# Reshaping a minibinder for a Capnocytophaga adhesin

The starting design was a 70-residue, three-helix minibinder against a putative auto-transporter adhesin head GIN domain-containing protein from Capnocytophaga.

Target sequence: MINRLTIMNTIKNLSLQSLLFLLSCCKPLVGTKKIVFQERIIPTYSQIKVLGNADIVLTEGNVGQITVETSENVLPYIATEVKEGTLVIKLKHYGVNYVPKLRIHIPIDENFQKIAIVGKGIVTTHKNFSLRLHSLEVVLKGDGNFLGKELSTRKAILFIAGAGNIEASVTEDVQAKIMGYGNISIFGNPPQRDTNIKGSGKIEFL

Starting design: DEIYRAFGRFMSDNPDISEEEFEAFLDAYREYVKANGDDDDDESLEATIANLEEIYAAYKSDDVSEFFND

The two are predicted to dock like this:
């Protein structure tokens, strides 16, 4: 819980960046230098939800076998559970958000529908990604990035609450909204476009 | 703008912000503007506060479809 009186007394002498620091309550978990790759067999999924600062690499492959790439001592704190078709990645210790390497390699297929990131994680795709989706929903909450130019979809819902960035290839219909300060770059020249910005972000068609 | 970037970082560093913590953030921002900001645009401040409130609602929601109306 943040003490309001302490915050008010210090504001007169602080920048906005210093205000952000005062509101933070995180303590890092010290990861060992040994990075390992742990394979996990999980049920199938069509959606991904990341709660924390994990980086995601989307791959083409058999849905249900993921790989966690991180410090050996960090592995027990990375929950990867499938609930109602959604792969939920949860960091069970807040300090895990500050380890130097946490990357999860997640295969998807044509049934993939949604990825939501709460945190600062970066989502990328493997090179030469050829998968084409019917629809895709991308939700960023915080400062994360979805760099999915190589993943083409016909219809997309692209949503930022915070200061993150989305790159997506959309061929038919896009709904895009930024609430805060972020950027959405849309490739593929979709003829149907519904865009909205609440705050000070940018939506571009390239 | 700097306040939206600051709030974005706040959301990233604190994955479960309570209503009390959010109100503390808003109060801190109000005092920051009062102490360091322009003295001539209360409408701009209140518009920014309303935006931050809506961003917070979207942050807490599991379904973003309601934020595409209008």
């Amino acid at each position: 819980m943040i003490n309001r009186l302490t915050i008010m007394n210090t504001i007169k002498n602080l920048s906005l960046q210093s205000l952000l620091f005062l509101l933070s309550c995180c303590k890092p978990l010290v990861g060992t230098k040994k990075i390992v790759f742990q394979e996990r067999i999980i049920p199938t999924y069509s959606q991904i939800k990341v709660l924390g600062n994990a980086d995601i690499v989307l791959t083409e492959g058999n849905v249900g076998q993921i790989t966690v790439e991180t410090s050996e001592n960090v592995l027990p704190y990375i929950a990867t559970e499938v609930k109602e078709g959604t792969l939920v990645i949860k960091l069970k210790h807040y300090g895990v958000n500050y380890v130097p390497k946490l990357r999860i390699h997640i295969p998807i297929d044509e049934n993939f529908q949604k990825i939501a990131i709460v945190g600062k994680g970066i989502v990328t795709t493997h090179k030469n990604f050829s998968l084409r989706l019917h629809s895709l929903e991308v939700v960023l909450k915080g400062d994360g990035n979805f760099l999915g130019k190589e993943l083409s979809t016909r219809k997309a819902i692209l949503f930022i609450a915070g200061a993150g960035n989305i790159e997506a290839s959309v061929t038919e219909d896009v709904q895009a909204k930024i609430m805060g300060y972020g950027n959405i770059s849309i490739f593929g020249n979709p003829p149907q476009r519904d865009t909205n910005i609440k705050g000070s972000g940018k939506i571009e068609f390239l | 703008d700097e306040i939206y970037r600051a709030f974005g970082r706040f959301m990233s560093d604190n994955p479960d912000i309570s209503e009390e913590e959010f109100e503390a953030f808003l109060d801190a921002y109000r005092e920051y503007v009062k102490a360091n900001g322009d003295d001539d645009d209360d409408e701009s401040l209140e518009a920014t506060i309303a935006n931050l409130e809506e961003i917070y609602a979207a942050y807490k929601s599991d379904d973003v479809s309601e934020f595409f109306n209008d």

Binder helix 1 lay across glycine-rich target loops, with Y4 against the target's G180, Y181 and G199. Helix 3 and the tail covered a set of strands, where binder I55, A58, V64, F67 and F68 met a hydrophobic patch around target F159 and M179. Helix 2 faced the target's N-terminal region.

All structures here came from modelling, and all binding effects were predicted from them, not measured. Each round altered the working design, meaning the best one so far.

## Round 1: G8A

It would seem that G8A left predicted affinity where it was. Binder G8, in helix 1, had only grazed target G142, D143, G162 and A163. Alanine added a methyl group, but the variant could not be placed reliably enough to show where it went. The starting design stayed.

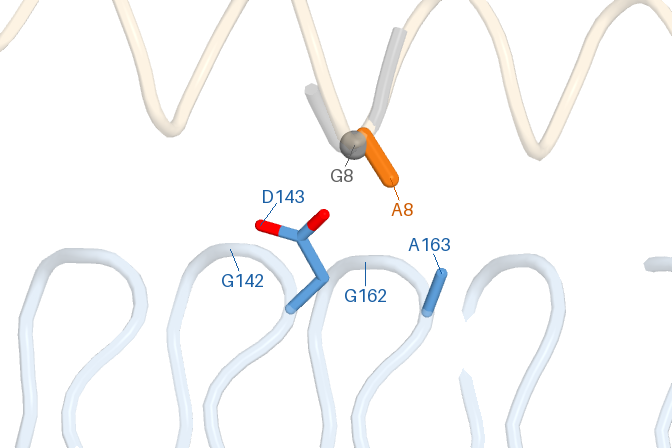
G8A beside target G142, D143, G162 and A163, with the old side chain gray, the new one orange and target residues blue. Here and below, any dashes link polar atoms that lie close in one sampled model; the text follows the consensus of the predictions, so the two can differ.

## Round 2: F10L+K34A+F68L

Carrying F10L+K34A+F68L, the binder was predicted to bind much like the working design. In helix 1, F10 had rested on target I2 and L23, whereas leucine only brushed L23. Binder position 34 made no lasting contact either way. In the tail, L68 kept target I157, F159 and Q175, suggesting that this site did not need a ring. Nothing was carried forward.

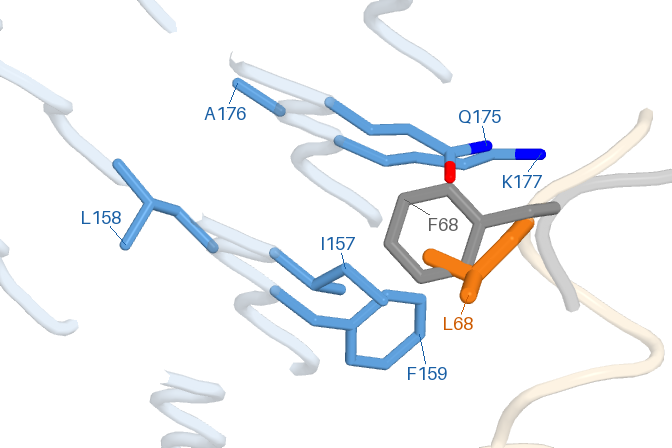
F68L with target I157, F159, Q175 and K177.

## Round 3: A6E+S12Y+D27Y

My guess from the predictions is that A6E+S12Y+D27Y weakened binding. Binder S12 had hydrogen-bonded to the backbone of target G119 and D143, binder D27 had paired with target R4, and binder A6 had skimmed target L20. Tyrosine may have been too bulky for the serine's niche, but the new arrangement was uncertain and the causes inseparable. The set was dropped.

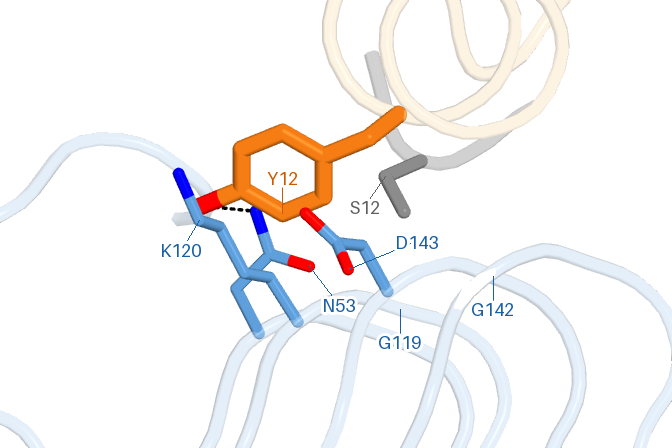
S12Y among target G119, K120, G142 and D143.

## Round 4: D1Y+S12D

The D1Y+S12D variant's predicted affinity decreased, and it was set aside. The backbone of binder D1 had hydrogen-bonded to target S200, and no dependable model showed the new contacts. Charged aspartate cannot donate a hydrogen bond as serine does. Both replacements of binder S12 hinted that a small hydroxyl side chain suited those loops, though neither was tested alone.

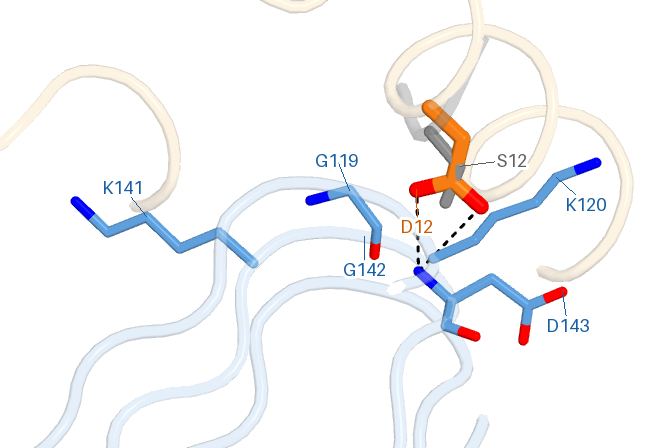
S12D near target G119, K120 and D143.

## Round 5: E31D+Y32T+D70E

With the working design as the baseline, E31D+Y32T+D70E kept computed affinity level. In helix 2, E31 had leaned on target I11, and Y32 on target S15 and L16; their shorter replacements hardly reached the target. In the tail, E70 gained a salt bridge to target K177. These effects may have cancelled, or each mattered little. None was kept.

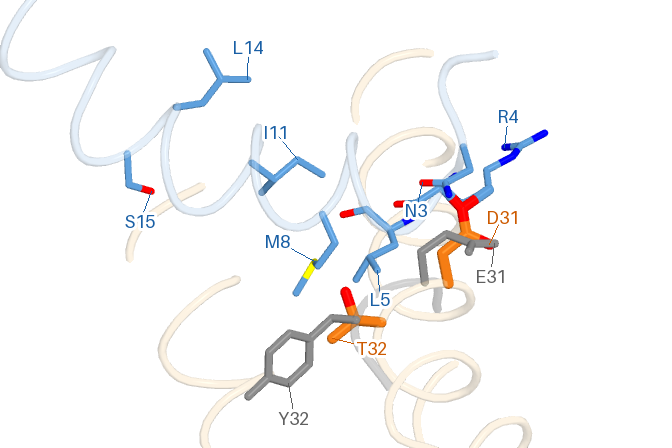
Y32T and E31D with target R4, M8, I11 and S15.

## Round 6: E21Q+D70P

It would seem that E21Q+D70P left modelled affinity unchanged. Binder position 21, in helix 2, lost a faint contact with target M1, while position 70 stayed unengaged. Elsewhere, binder Y59 settled against target V118 without evident benefit. The starting design remained in place.

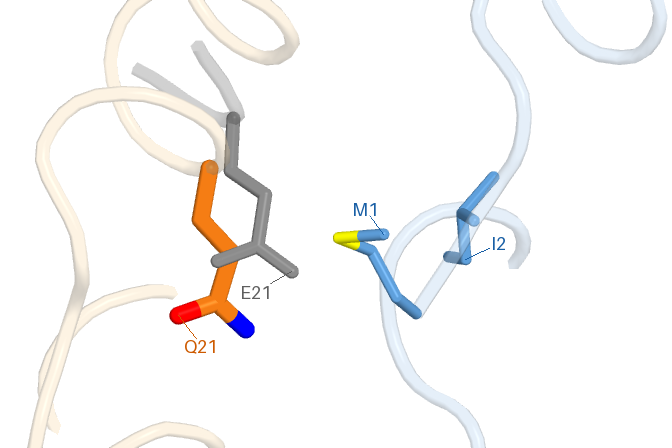
E21Q with target M1 and I2.

## Round 7: R5K+N51V+F68L

Carrying R5K+N51V+F68L, the binder was predicted to be stronger, and it became the working design. Binder K5 still lay against target Y181, though without arginine's hydrogen bond. In helix 3, V51 kept the contact with target K198, perhaps suiting that lysine's hydrocarbon stem better than asparagine had. Binder L68 again covered target I157, F159 and Q175.

Binder M11, Y32 and D70 also gained contacts with target G142, I11 and K177, respectively. No single substitution could be credited.

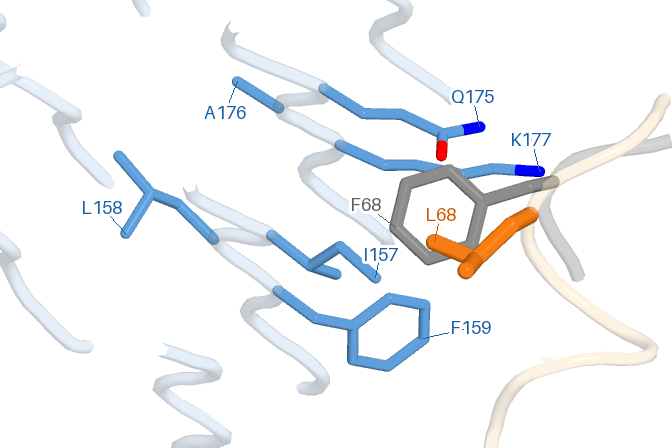
F68L alongside target I157, F159, Q175 and K177.

## Round 8: F25L+A28I

My reading of the predictions is that F25L+A28I weakened binding. In helix 2, F25 had no stable target contact by then, and A28 only grazed target I11. The variant's placement was unclear, so the contacts did not explain the loss. The pair was discarded.

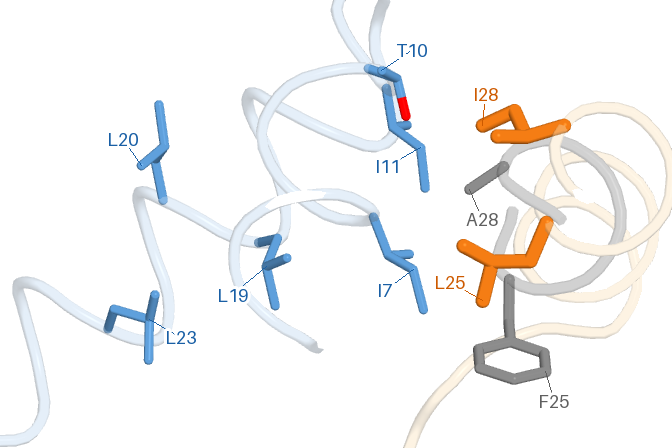
F25L and A28I with target I11, L19, L20 and L23.

## Round 9: G8A+D39G+Y59L

The G8A+D39G+Y59L variant's computed affinity increased, and all three were carried forward. Binder A8 nestled against target G142, G162 and A163, and L59 in helix 3 sat more closely on target K141 than tyrosine had. Binder loop position 39 stayed out of contact. Binder S12 and D13 gained hydrogen bonds to target D143 and Y98, respectively.

The new methyl plausibly filled a small gap. However, G8A alone had been neutral in round 1, so any benefit from it probably depended on other substitutions.

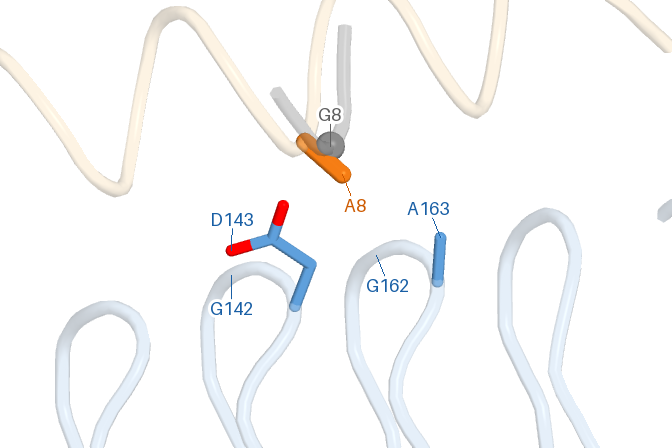
G8A with target G142, D143, G162 and A163.

## Round 10: N36L+I55L+V64I

Against the working design, N36L+I55L+V64I lowered predicted affinity sharply and was rejected. Binder I55 had rested on target A161 and M179, and binder V64 on target V139 and F159, while N36 in helix 2 just reached target L14. Even conservative changes of shape might have upset the hydrophobic fit, but no trustworthy structure emerged to check this.

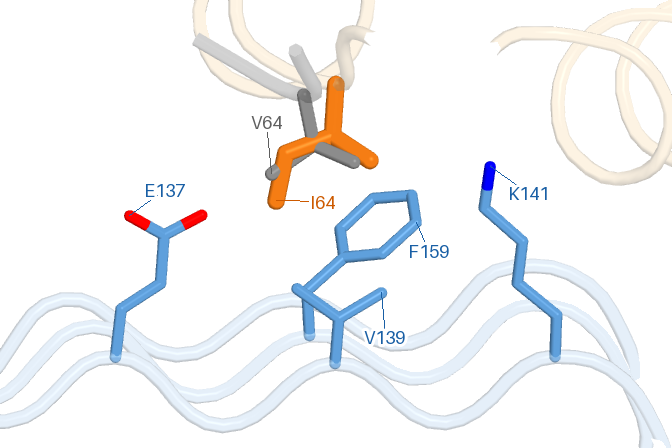
V64I with target E137, V139, K141 and F159.

## Round 11: A58Y+L59T+S61E

It would seem that A58Y+L59T+S61E left predicted affinity far lower. Around the end of helix 3, all three binder residues had held target K141: A58 and S61 through backbone hydrogen bonds, L59 through packing. A58 also touched target F159, so tyrosine may have crowded that spot, although the variant's position was unresolved. The working design stood.

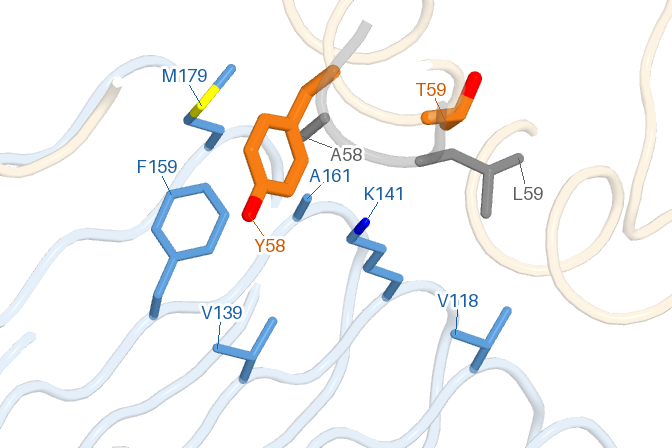
A58Y and L59T with target V118, K141, F159 and M179.

## Round 12: E54V+F67I

Carrying E54V+F67I, the binder was expected to be much weaker, and the pair was dropped. In helix 3, E54 had lain on target M179 and formed a salt bridge with target K198, which valine cannot do. In the tail, F67 had spanned target F159 and M179. Losing either the charge or the ring could have been costly, but the new contacts could not be modelled with confidence.

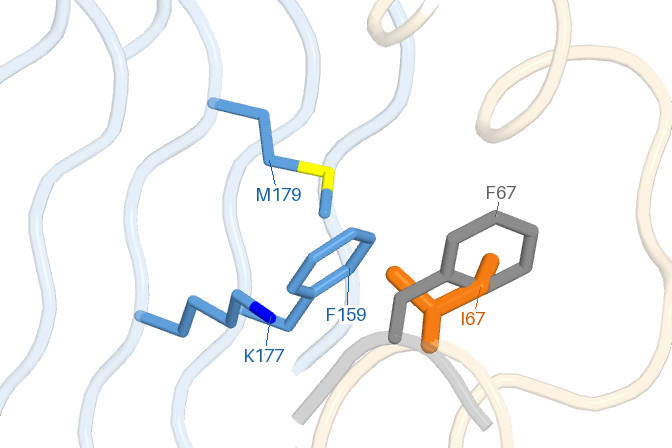
F67I with target F159, K177 and M179.

## Round 13: I55M

My guess, going by the modelling, is that I55M strengthened binding. In helix 3, isoleucine had contacted target A161 and M179. Methionine kept M179 and reached target G162 and G180, while binder M11 picked up target A161. The longer, flexible side chain probably followed this surface better than a branched one. Made alone, I55M earned the credit and joined the working design.

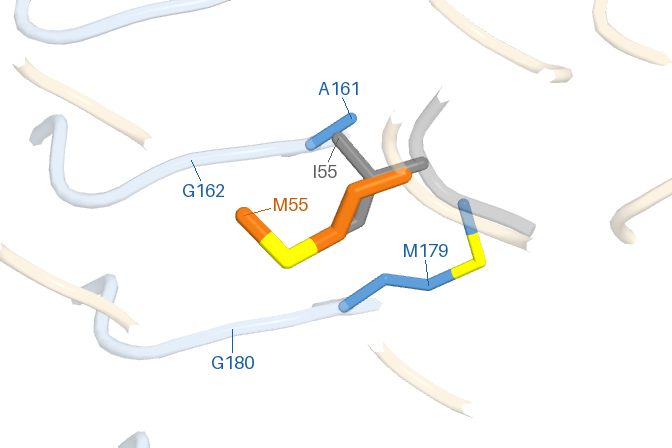
I55M with target A161, G162, M179 and G180.

## Round 14: A28R+L68P+D70G

The A28R+L68P+D70G variant's predicted affinity fell steeply, and it was not kept. Binder P68 lost leucine's contacts with target I157, F159 and Q175, including a backbone hydrogen bond to Q175. The binder shifted, and its F67 lost a backbone hydrogen bond to target K177. Proline, rigid and lacking an amide hydrogen, may have unzipped the tail from that strand. In helix 2, R28 only brushed target L19, where alanine had packed, which may also have hurt.

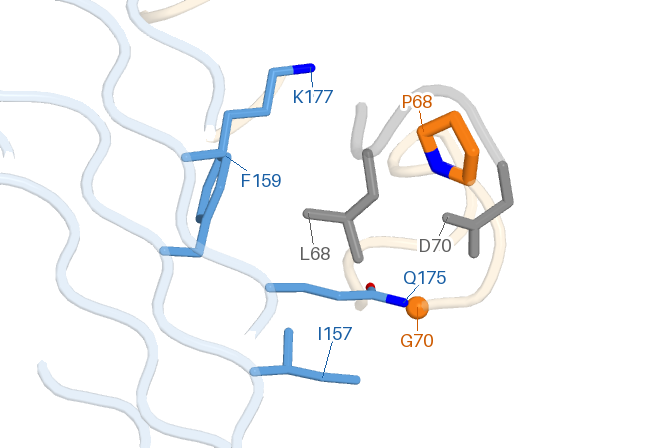
L68P and D70G with target I157, F159, Q175 and K177.

## Round 15: F67V

With the working design as the baseline, F67V greatly lowered computed affinity. Binder V67 kept target F159 and the backbone hydrogen bond to target K177, but no longer reached target M179. Neighbouring binder L68 traded target I157 and Q175 for K177. The large ring apparently both bridged the patch and positioned the tail, consistent with round 12. Phenylalanine stayed.

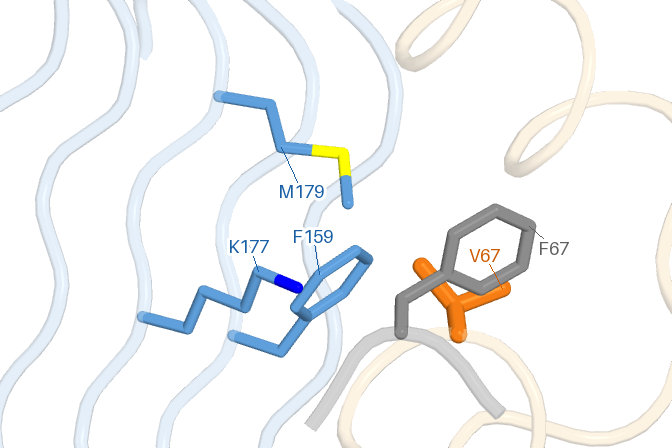
F67V with target F159, K177 and M179.

## Round 16: D1F+E2N

It would seem that D1F+E2N left predicted affinity higher, and both were adopted. At the binder's N-terminus, D1 had touched target Y181 and hydrogen-bonded to target S200. Binder F1 made no persistent contact, while N2 took over against Y181, where glutamate had been unengaged. Removing two negative charges may have helped, but the contacts offered no clear explanation.

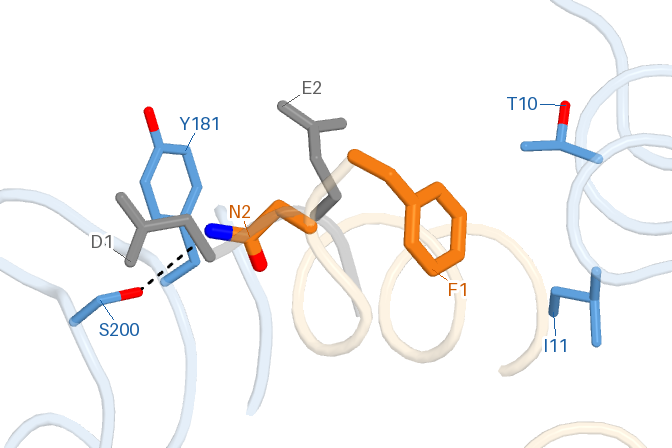
D1F and E2N with target Y181 and S200, the old binder laid onto the new pose.

## The final design

The best design carried D1F+E2N+R5K+G8A+D39G+N51V+I55M+Y59L+F68L and was predicted to bind far better than the start, with a confidently modelled interface.

Final sequence: FNIYKAFARFMSDNPDISEEEFEAFLDAYREYVKANGDGDDDESLEATIAVLEEMYAALKSDDVSEFLND

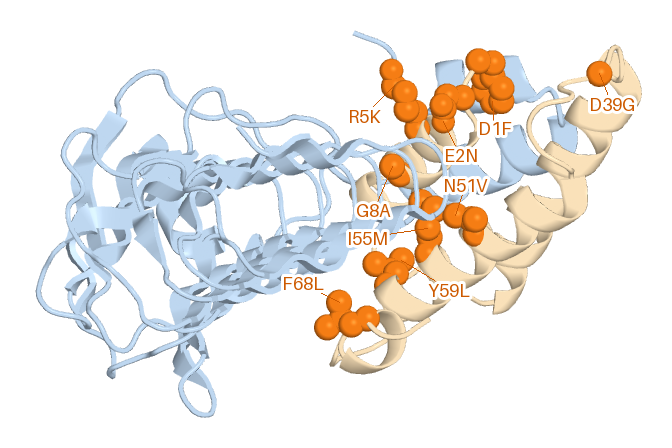
The whole final complex, with the target pale blue, the binder pale orange and side chains that differ from the start as orange spheres.

## What this target wants from a binder

The predictions favored well-fitted hydrophobic cover over target F159 and M179. The clearest evidence, from single substitutions, supported phenylalanine at binder position 67 and methionine at 55. Binder A58, V64 and L68 completed the cover, with leucine apparently sufficient at 68.

Against the target's glycine-rich loops, the favored designs had small side chains, A8 and S12, beside the unvaried Y4. They also kept binder E54 paired with target K198, binder V51 and L59 against target lysines, and backbone hydrogen bonds to target K141, Q175 and K177. These preferences were less certain, since they rested mostly on grouped substitutions.

Above all, the predictions argued against a smaller, branched residue at binder position 67. More tentatively, they disfavored proline at 68, bulk at 12 or 58, an acid at 12 and loss of the charge at 54.